The target is a DUF1330 domain-containing protein from Flavobacteriaceae.

Target sequence: MIYLTVLLYVKKGKEKVFVEYENAVLPILKEHNGVLIHRLRPLEENYIGTSTEEQPYEIHLISFASDQHFKAYLQDSKRASFDALKNESLRLSYIYKGEKL

Starting nanobody sequence: QVQLVESGGGLVQAGDSLRLSCAASGRTFILQSMAWFRQAPGKEREFVAAINWLFDDTYYADSVRGRFTISKDNAKNTVNLRMNSLKSEDTAIYYCAAGRGFIYDSDPSQSLFDYWGQGTQVTVSS

Co-folded model of the target and the binder:
Amino acid sequence: MIYLTVLLYVKKGKEKVFVEYENAVLPILKEHNGVLIHRLRPLEENYIGTSTEEQPYEIHLISFASDQHFKAYLQDSKRASFDALKNESLRLSYIYKGEKL
Amino acid sequence: QVQLVESGGGLVQAGDSLRLSCAASGRTFILQSMAWFRQAPGKEREFVAAINWLFDDTYYADSVRGRFTISKDNAKNTVNLRMNSLKSEDTAIYYCAAGRGFIYDSDPSQSLFDYWGQGTQVTVSS
Repeated sequence: MIYLTVLLYVKKGKEKVFVEYENAVLPILKEHNGVLIHRLRPLEENYIGTSTEEQPYEIHLISFASDQHFKAYLQDSKRASFDALKNESLRLSYIYKGEKL
Repeated sequence: QVQLVESGGGLVQAGDSLRLSCAASGRTFILQSMAWFRQAPGKEREFVAAINWLFDDTYYADSVRGRFTISKDNAKNTVNLRMNSLKSEDTAIYYCAAGRGFIYDSDPSQSLFDYWGQGTQVTVSS
């Protein structure tokens, strides 16, 4: 089982389009043994510390049964059909693969 | 540490084609996106094209869309820019850039790219 942390940064003014994109593609995770463990939206008032880094719009913790299931999710043609929403709304993402301790 | 080395620049005539390459070395496993920027004399550095390493998506500035093609070679850790139908306005120093995030923008900020090459000159004569 693999664990992914995804940081998502949205284009200014396109937050509703991003949510529409997410509502379309996140349900596809389960078709590939993917699980959305947490979906977080950090707010300015929820800051703890003094970081000067740009805050992501959303943070996801996702698991897949294996790297192969994750690759199959990436190659799923239903996800590709929503690329117009992705490109309108998403600006930048980071994906970290980690081990569960 | 990551190093980027551009190659393939030169002097060409308007209408010609040219192929640039960028080889990445060092800790390349941390790179998730690679891009080309260019800077003409007296102008600010501008975005040309980007490719995300894990995904097969590419992004182009409007001024080059349809003429330039970015591609990658995962085995060699290289990114190529094939430039067709070159114009005098394409004369610039072309810089390879690489970042640790995935880019989804046709005009991404330079600050998203942590690593830069020294540049290769492309000169298009009329």

Every structure described here, and every gain, loss or tie in binding, is a computational estimate rather than a measurement.

The first design carries Phe102Met + Leu112Phe, both in the binder's CDR3 loop (numbering is sequential along each chain). Phe102 forms a main-chain hydrogen bond with target Ser93 and rests against Ile95, while Leu112 only grazes target Arg91 and Leu92. Were the binder to take on this pair, the predicted result would be a loss of binding. Met102 keeps both contacts and Phe112 settles against Leu92, but binder Leu54 parts from target Phe70. Neither mutation can be blamed alone, and the starting sequence remains the working design.

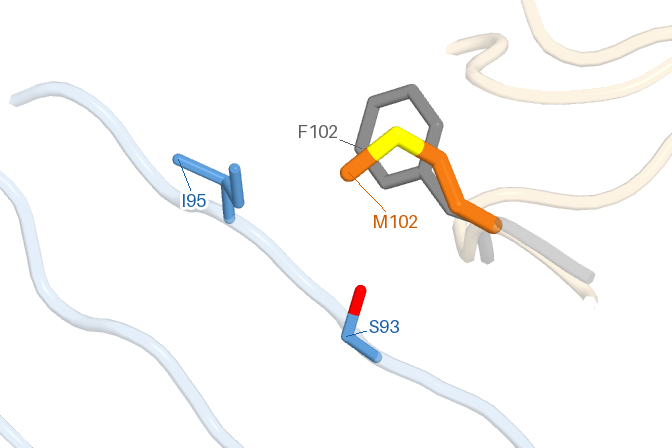
Phe102Met beside target Ser93 and Ile95, with the old side chain in gray, the new one in orange and target residues in blue. Here and below, any dashes link polar atoms that lie close in one sampled model; the text goes by what most predictions agree on, which may be fewer bonds.

Phe102Lys puts a charged side chain in place of the ring that lies on target Ile95. The predicted direction of binding is downward. The main-chain bond to Ser93 survives, but the Ile95 contact goes, as do the hydrogen bond from binder Tyr104 to target Arg91 and contacts with target Phe70 and Lys11. Lysine is probably a poor partner for this nonpolar spot.

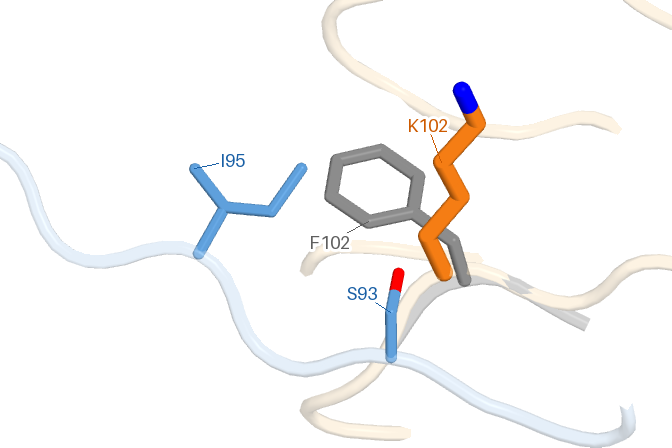
Phe102Lys beside target Ser93 and Ile95.

Leu54Ile + Ile103Leu exchanges two residues for their isomers. Leu54, in CDR2, leans on target Phe70 and Leu74, and Ile103 brushes target Arg91 and Leu92. Modelling suggests that the pair severely hinders recognition of the target. No reliable bound arrangement emerges, so contacts cannot explain the loss, although side-chain branching may matter at one or both sites.

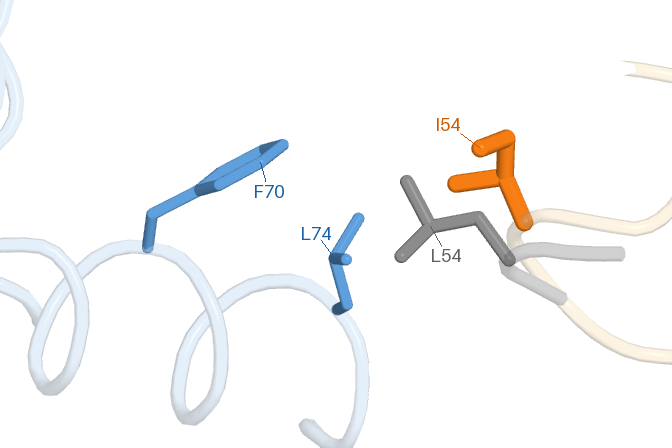
Leu54Ile, overlaid on the working design's pose, with target Phe70 and Leu74.

Asp57Thr changes the CDR2 residue that forms a salt bridge with Lys86, on a target helix. This variant is predicted to engage the target far less strongly than the working design does, and it cannot be placed with confidence. Neutral threonine cannot replace the charge pair, which suggests that the bridge helps to hold CDR2 on the target.

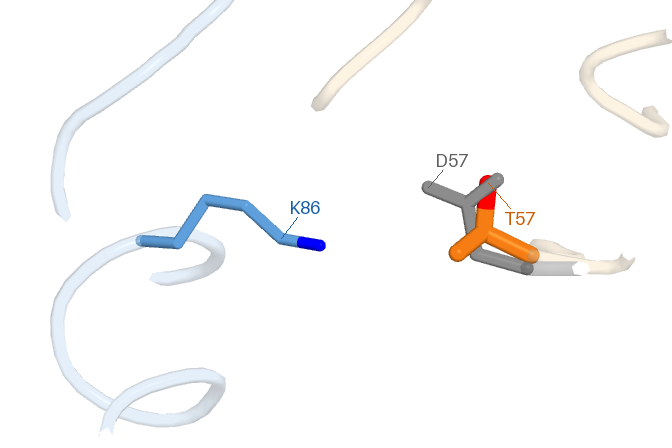
Asp57Thr, overlaid on the working design's pose, with target Lys86.

Phe102Ile offers target Ser93 and Ile95 a branched aliphatic residue in place of an aromatic one. Carrying it, the binder is expected to bind much like the working design, and the mutation is not kept. Both the main-chain bond and the packing persist, so an aromatic ring appears dispensable here.

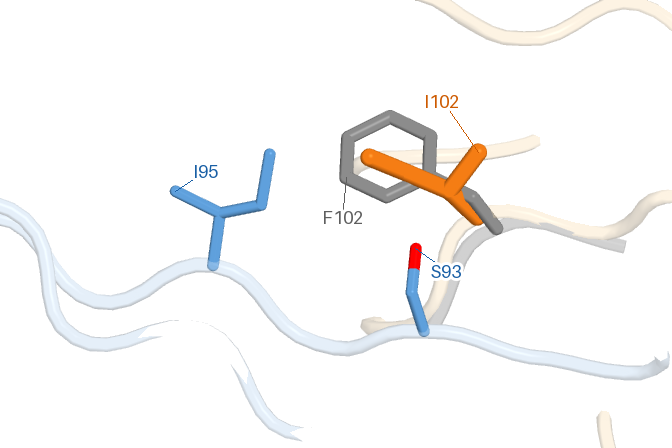
Phe102Ile beside target Ser93 and Ile95.

Tyr104Lys alters the binder's most widely connected residue. Tyr104 lies against target Lys86, Leu90, Arg91, Leu92 and Ser93, pairs its backbone with that of Arg91, and hydrogen bonds to Ser93. Were the binder to adopt lysine, the computed result would be a large loss of binding. No dependable complex is found. A thin, charged chain probably cannot fill the ring's place, and Lys86 and Arg91 may repel it.

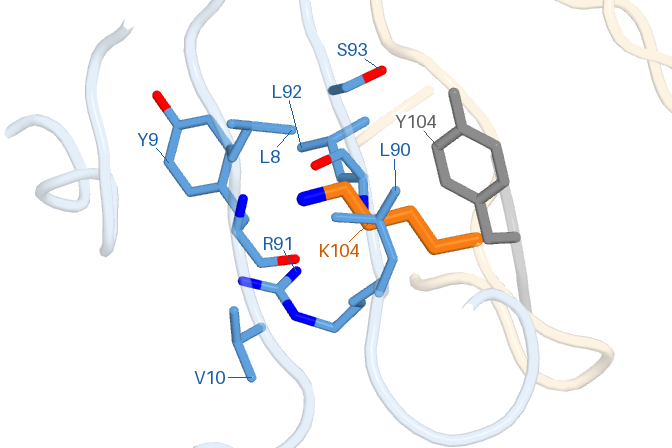
Tyr104Lys, overlaid on the working design's pose, with target Leu8 to Val10 and Leu90 to Ser93.

Leu54Met + Tyr59Trp changes two CDR2 residues, the leucine touching target Phe70 and Leu74 and the tyrosine hydrogen bonded to target Asn87. Predicted binding moves downward. Met54 retains Phe70 but loses Leu74, and Trp59 rests on Asn87 without the hydrogen bond. Each site gives up an interaction, so either could account for the decline.

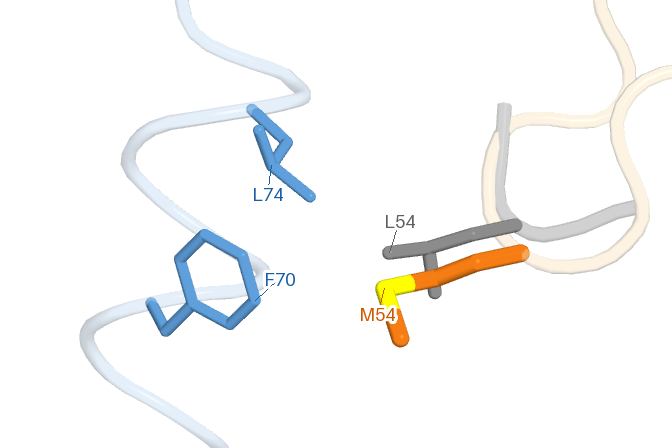
Leu54Met beside target Phe70 and Leu74.

Gly101Ser + Leu112Phe enlarges two lightly engaged residues. Gly101 skims target Leu92, Ser93 and Tyr94, and Leu112 sits at the margin of Arg91 and Leu92. The model suggests that the combination greatly hinders recognition. With no trustworthy complex to inspect, the cause is unresolved, though either larger residue might disturb the shape of CDR3.

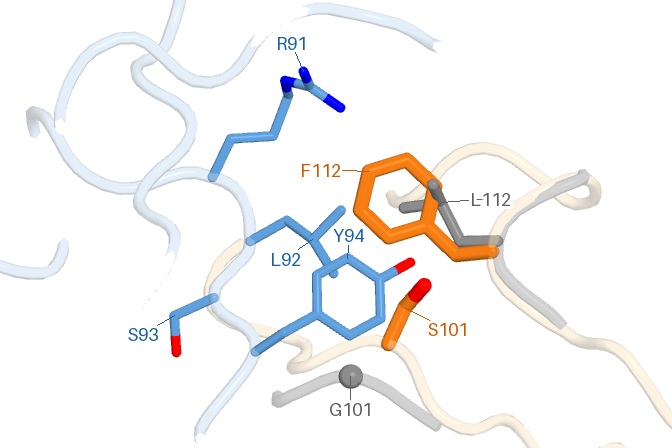
Gly101Ser + Leu112Phe, overlaid on the working design's pose, with target Arg91 to Tyr94.

Asp105Tyr replaces a small acidic CDR3 residue that rests against Lys11, in a target loop. The variant is predicted to engage the target much more weakly than the working design, and its position on the target is uncertain. Added bulk, or the removal of a negative charge near lysine, may be responsible.

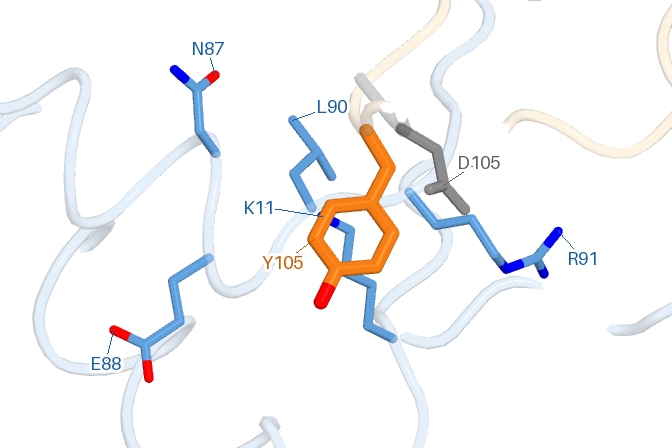
Asp105Tyr, overlaid on the working design's pose, with target Lys11, Asn87, Glu88, Leu90 and Arg91.

Tyr104Phe removes only the hydroxyl from the residue that hydrogen bonds to target Ser93 and Arg91. With this mutation, the binder is expected to bind worse than the working design. The ring still meets Lys86 and Leu90 through Ser93, but both hydrogen bonds disappear. The hydroxyl may therefore make a bond of its own and also help to align the binder's backbone with the target strand.

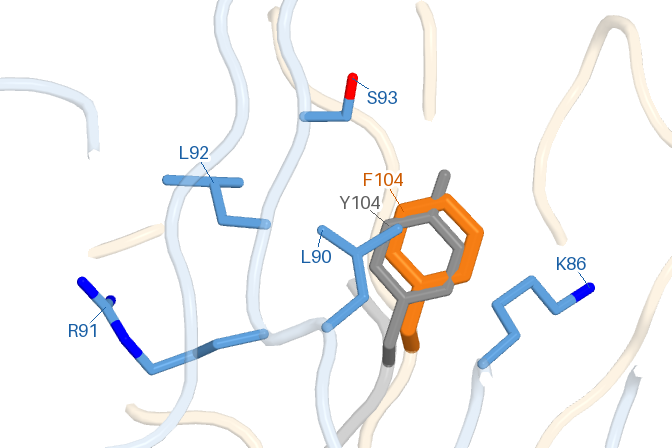
Tyr104Phe among target Lys86 and Leu90 to Ser93.

Tyr104Gln substitutes a neutral amide for the ring lying across target Lys86 and Leu90 through Ser93. Were the binder to accept it, the predicted result would be a steep loss of binding. The model settles on no convincing complex. Hydrogen-bonding capacity without the ring's broad surface appears to be insufficient.

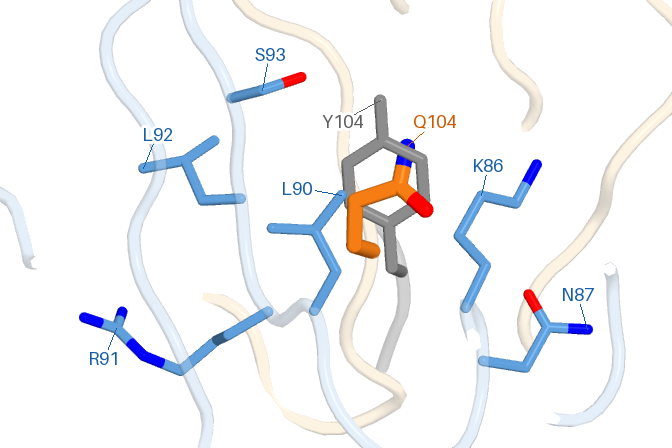
Tyr104Gln among target Lys86, Asn87 and Leu90 to Ser93.

Tyr104Arg brings a flat, positively charged group to the same site beside target Lys86 and Arg91. The computed direction of binding is sharply downward, again without a reliable bound structure. As with lysine, charge repulsion may contribute, but neutral glutamine also fares badly, so loss of the ring is the likelier common cause.

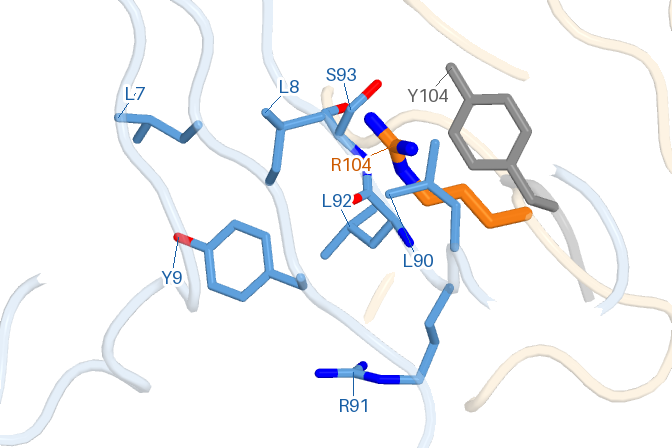
Tyr104Arg, overlaid on the working design's pose, with target Leu7 to Tyr9 and Leu90 to Ser93.

Arg100His changes a CDR3 residue that makes only glancing contact with target Tyr94. Modelling suggests that it has little effect on recognition, and the working design keeps arginine. Histidine touches Tyr94 just as lightly, consistent with a position that contributes little to the interface.

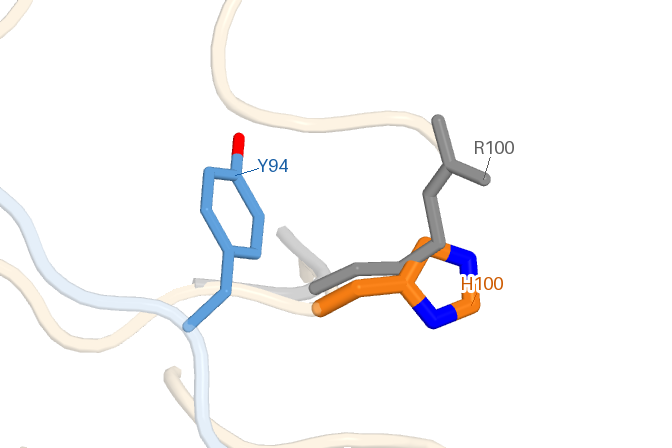
Arg100His beside target Tyr94.

Leu112Asp places an acid where leucine scarcely reaches target Arg91 and Leu92. This variant is predicted to engage the target more strongly than the working design does. Asp112 forms a salt bridge with Arg91, and turning a marginal contact into a charge pair is the likely source of the gain. Leu112Asp becomes part of the working design.

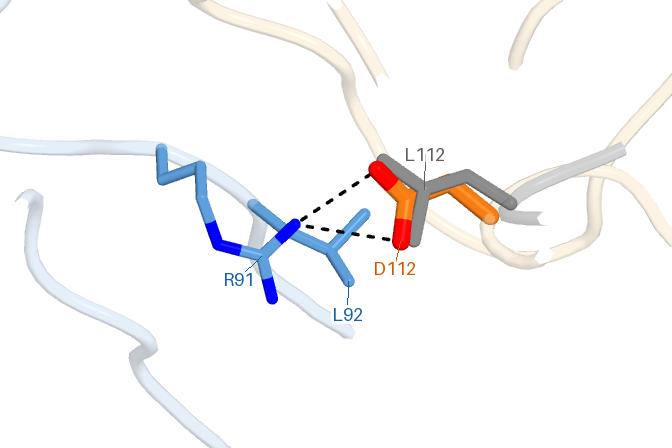
Leu112Asp beside target Arg91 and Leu92.

On this background, Gly101Ser + Phe102His alters the glycine that skims target Leu92 through Tyr94 and the phenylalanine that meets Ser93 and Ile95. Carrying both, the binder is expected to bind worse than the working design. Ser101 now packs against Leu92 and Tyr94, and His102 preserves the old contacts, so the contacts do not explain the decline. A more polar ring beside Ile95, or the loss of glycine's flexibility, might.

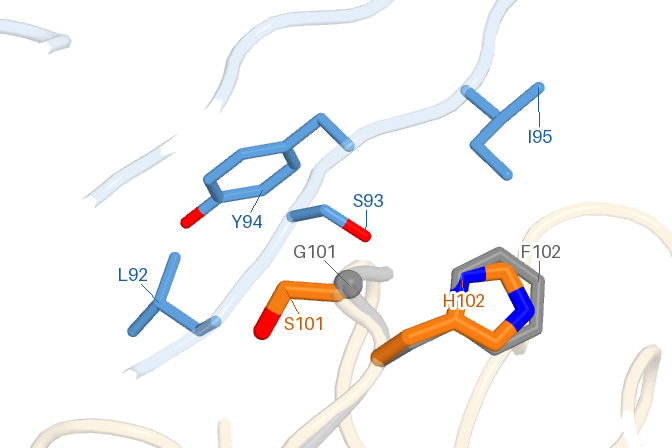
Gly101Ser + Phe102His beside target Leu92 to Ile95.

Phe102Leu + Ile103Thr changes the residue on target Ser93 and Ile95 together with its neighbour, which brushes Arg91 and Leu92. Were the binder to take on both, the predicted result would be an improvement in binding, and both enter the working design. Local contacts stay the same. In CDR2, however, Phe55 gains packing against target Arg79, while Asp57 comes near the like charge of target Asp83. The binder may be seated a little differently, but neither mutation can be credited alone.

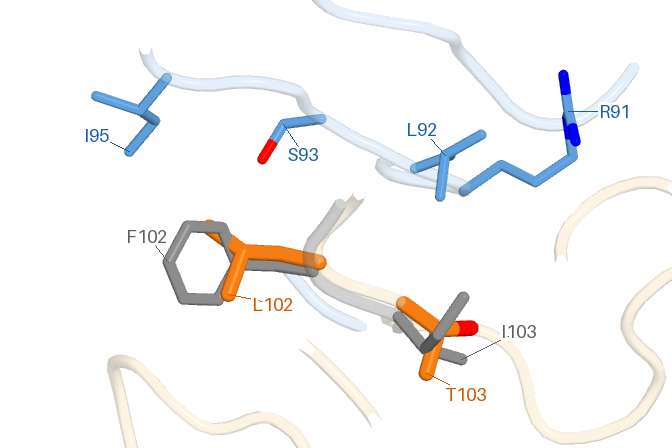
Phe102Leu + Ile103Thr beside target Arg91, Leu92, Ser93 and Ile95.

Phe55Met + Leu102Tyr replaces the ring lying on target Leu74 and Arg79 and the leucine that meets Ser93 and Ile95. Predicted binding goes down, and the pair is set aside. Tyr102 keeps leucine's contacts, but Met55 loses Arg79, and binder Tyr104 loses a backbone hydrogen bond that it makes to target Lys11 in the working design. These losses may outweigh the return of binder Leu54 to target Phe70 and the separation of binder Asp57 from target Asp83.

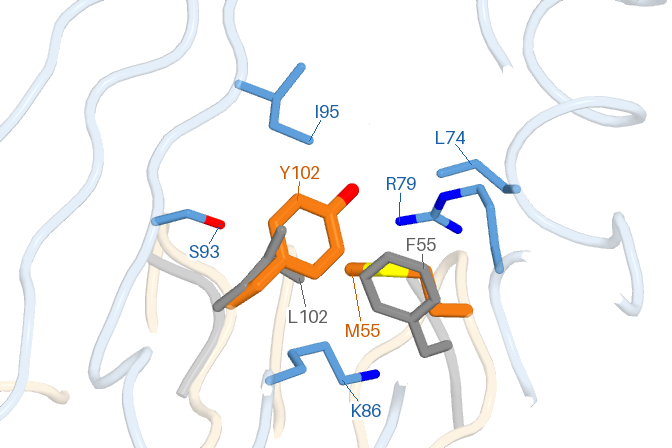
Phe55Met + Leu102Tyr with target Leu74, Arg79, Lys86, Ser93 and Ile95.

Tyr104Thr keeps a hydroxyl but shortens the residue that spans target Lys11, Lys86 and Leu90 through Ser93. The model suggests that it strongly hinders recognition. Thr104 hydrogen bonds to the backbone of Leu90 and Arg91, and binder Asp105 gains a salt bridge with Lys11. Yet the ring's packing and the bonds from this position to Ser93 and Lys11 vanish, and binder Phe55 leaves target Arg79. The new polar contacts apparently cannot make up for what tyrosine provides.

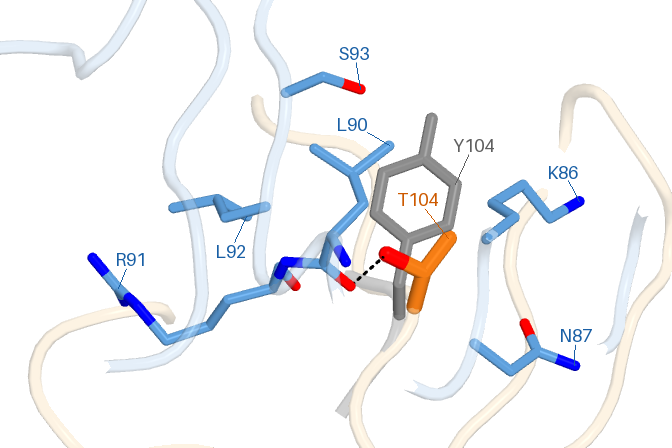
Tyr104Thr among target Lys86, Asn87 and Leu90 to Ser93.

The best design overall carries Phe102Leu + Ile103Thr + Leu112Asp. It is predicted to bind far better than the starting nanobody, and its interface is modelled with confidence.

Final sequence: QVQLVESGGGLVQAGDSLRLSCAASGRTFILQSMAWFRQAPGKEREFVAAINWLFDDTYYADSVRGRFTISKDNAKNTVNLRMNSLKSEDTAIYYCAAGRGLTYDSDPSQSDFDYWGQGTQVTVSS

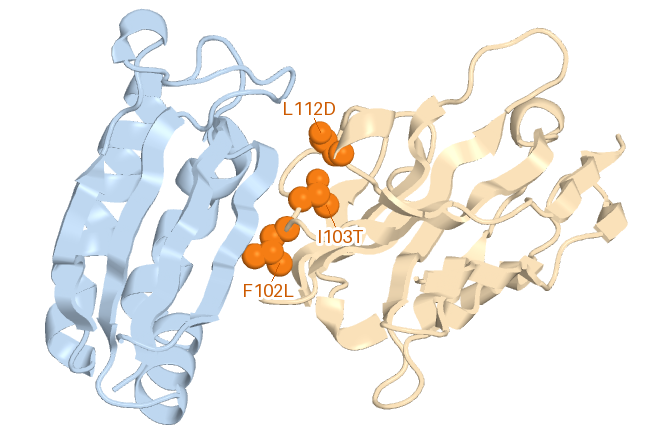
The whole final complex, with the target in pale blue, the binder in pale orange and the side chains that differ from the start as orange spheres.

The predictions favor a binder whose CDR3 pairs its backbone with the target strand from Arg91 to Ile95, anchored by tyrosine at position 104. Both ring and hydroxyl appear to count: phenylalanine weakens predicted binding, and lysine, arginine, glutamine and threonine weaken it greatly. Binder position 102 suits a nonpolar side chain against target Ile95, whether phenylalanine, isoleucine or, alongside Thr103, leucine. Lysine is disfavored there, while methionine, histidine and tyrosine appear only in pairs that fare worse.

The predictions also favor acidic binder residues facing the target's basic ones, with Asp57 at Lys86, Asp105 near Lys11 and Asp112 at Arg91. In CDR2, they favor keeping nonpolar Leu54 and Phe55 against the target helix bearing Leu74 and Arg79, and Tyr59 hydrogen bonded to target Asn87, although that evidence comes from paired mutations. Binder position 100 accepts arginine or histidine. The changes to avoid are replacing Tyr104, giving up the acids at 57 or 105 and, less certainly, introducing Ser101 or Phe112.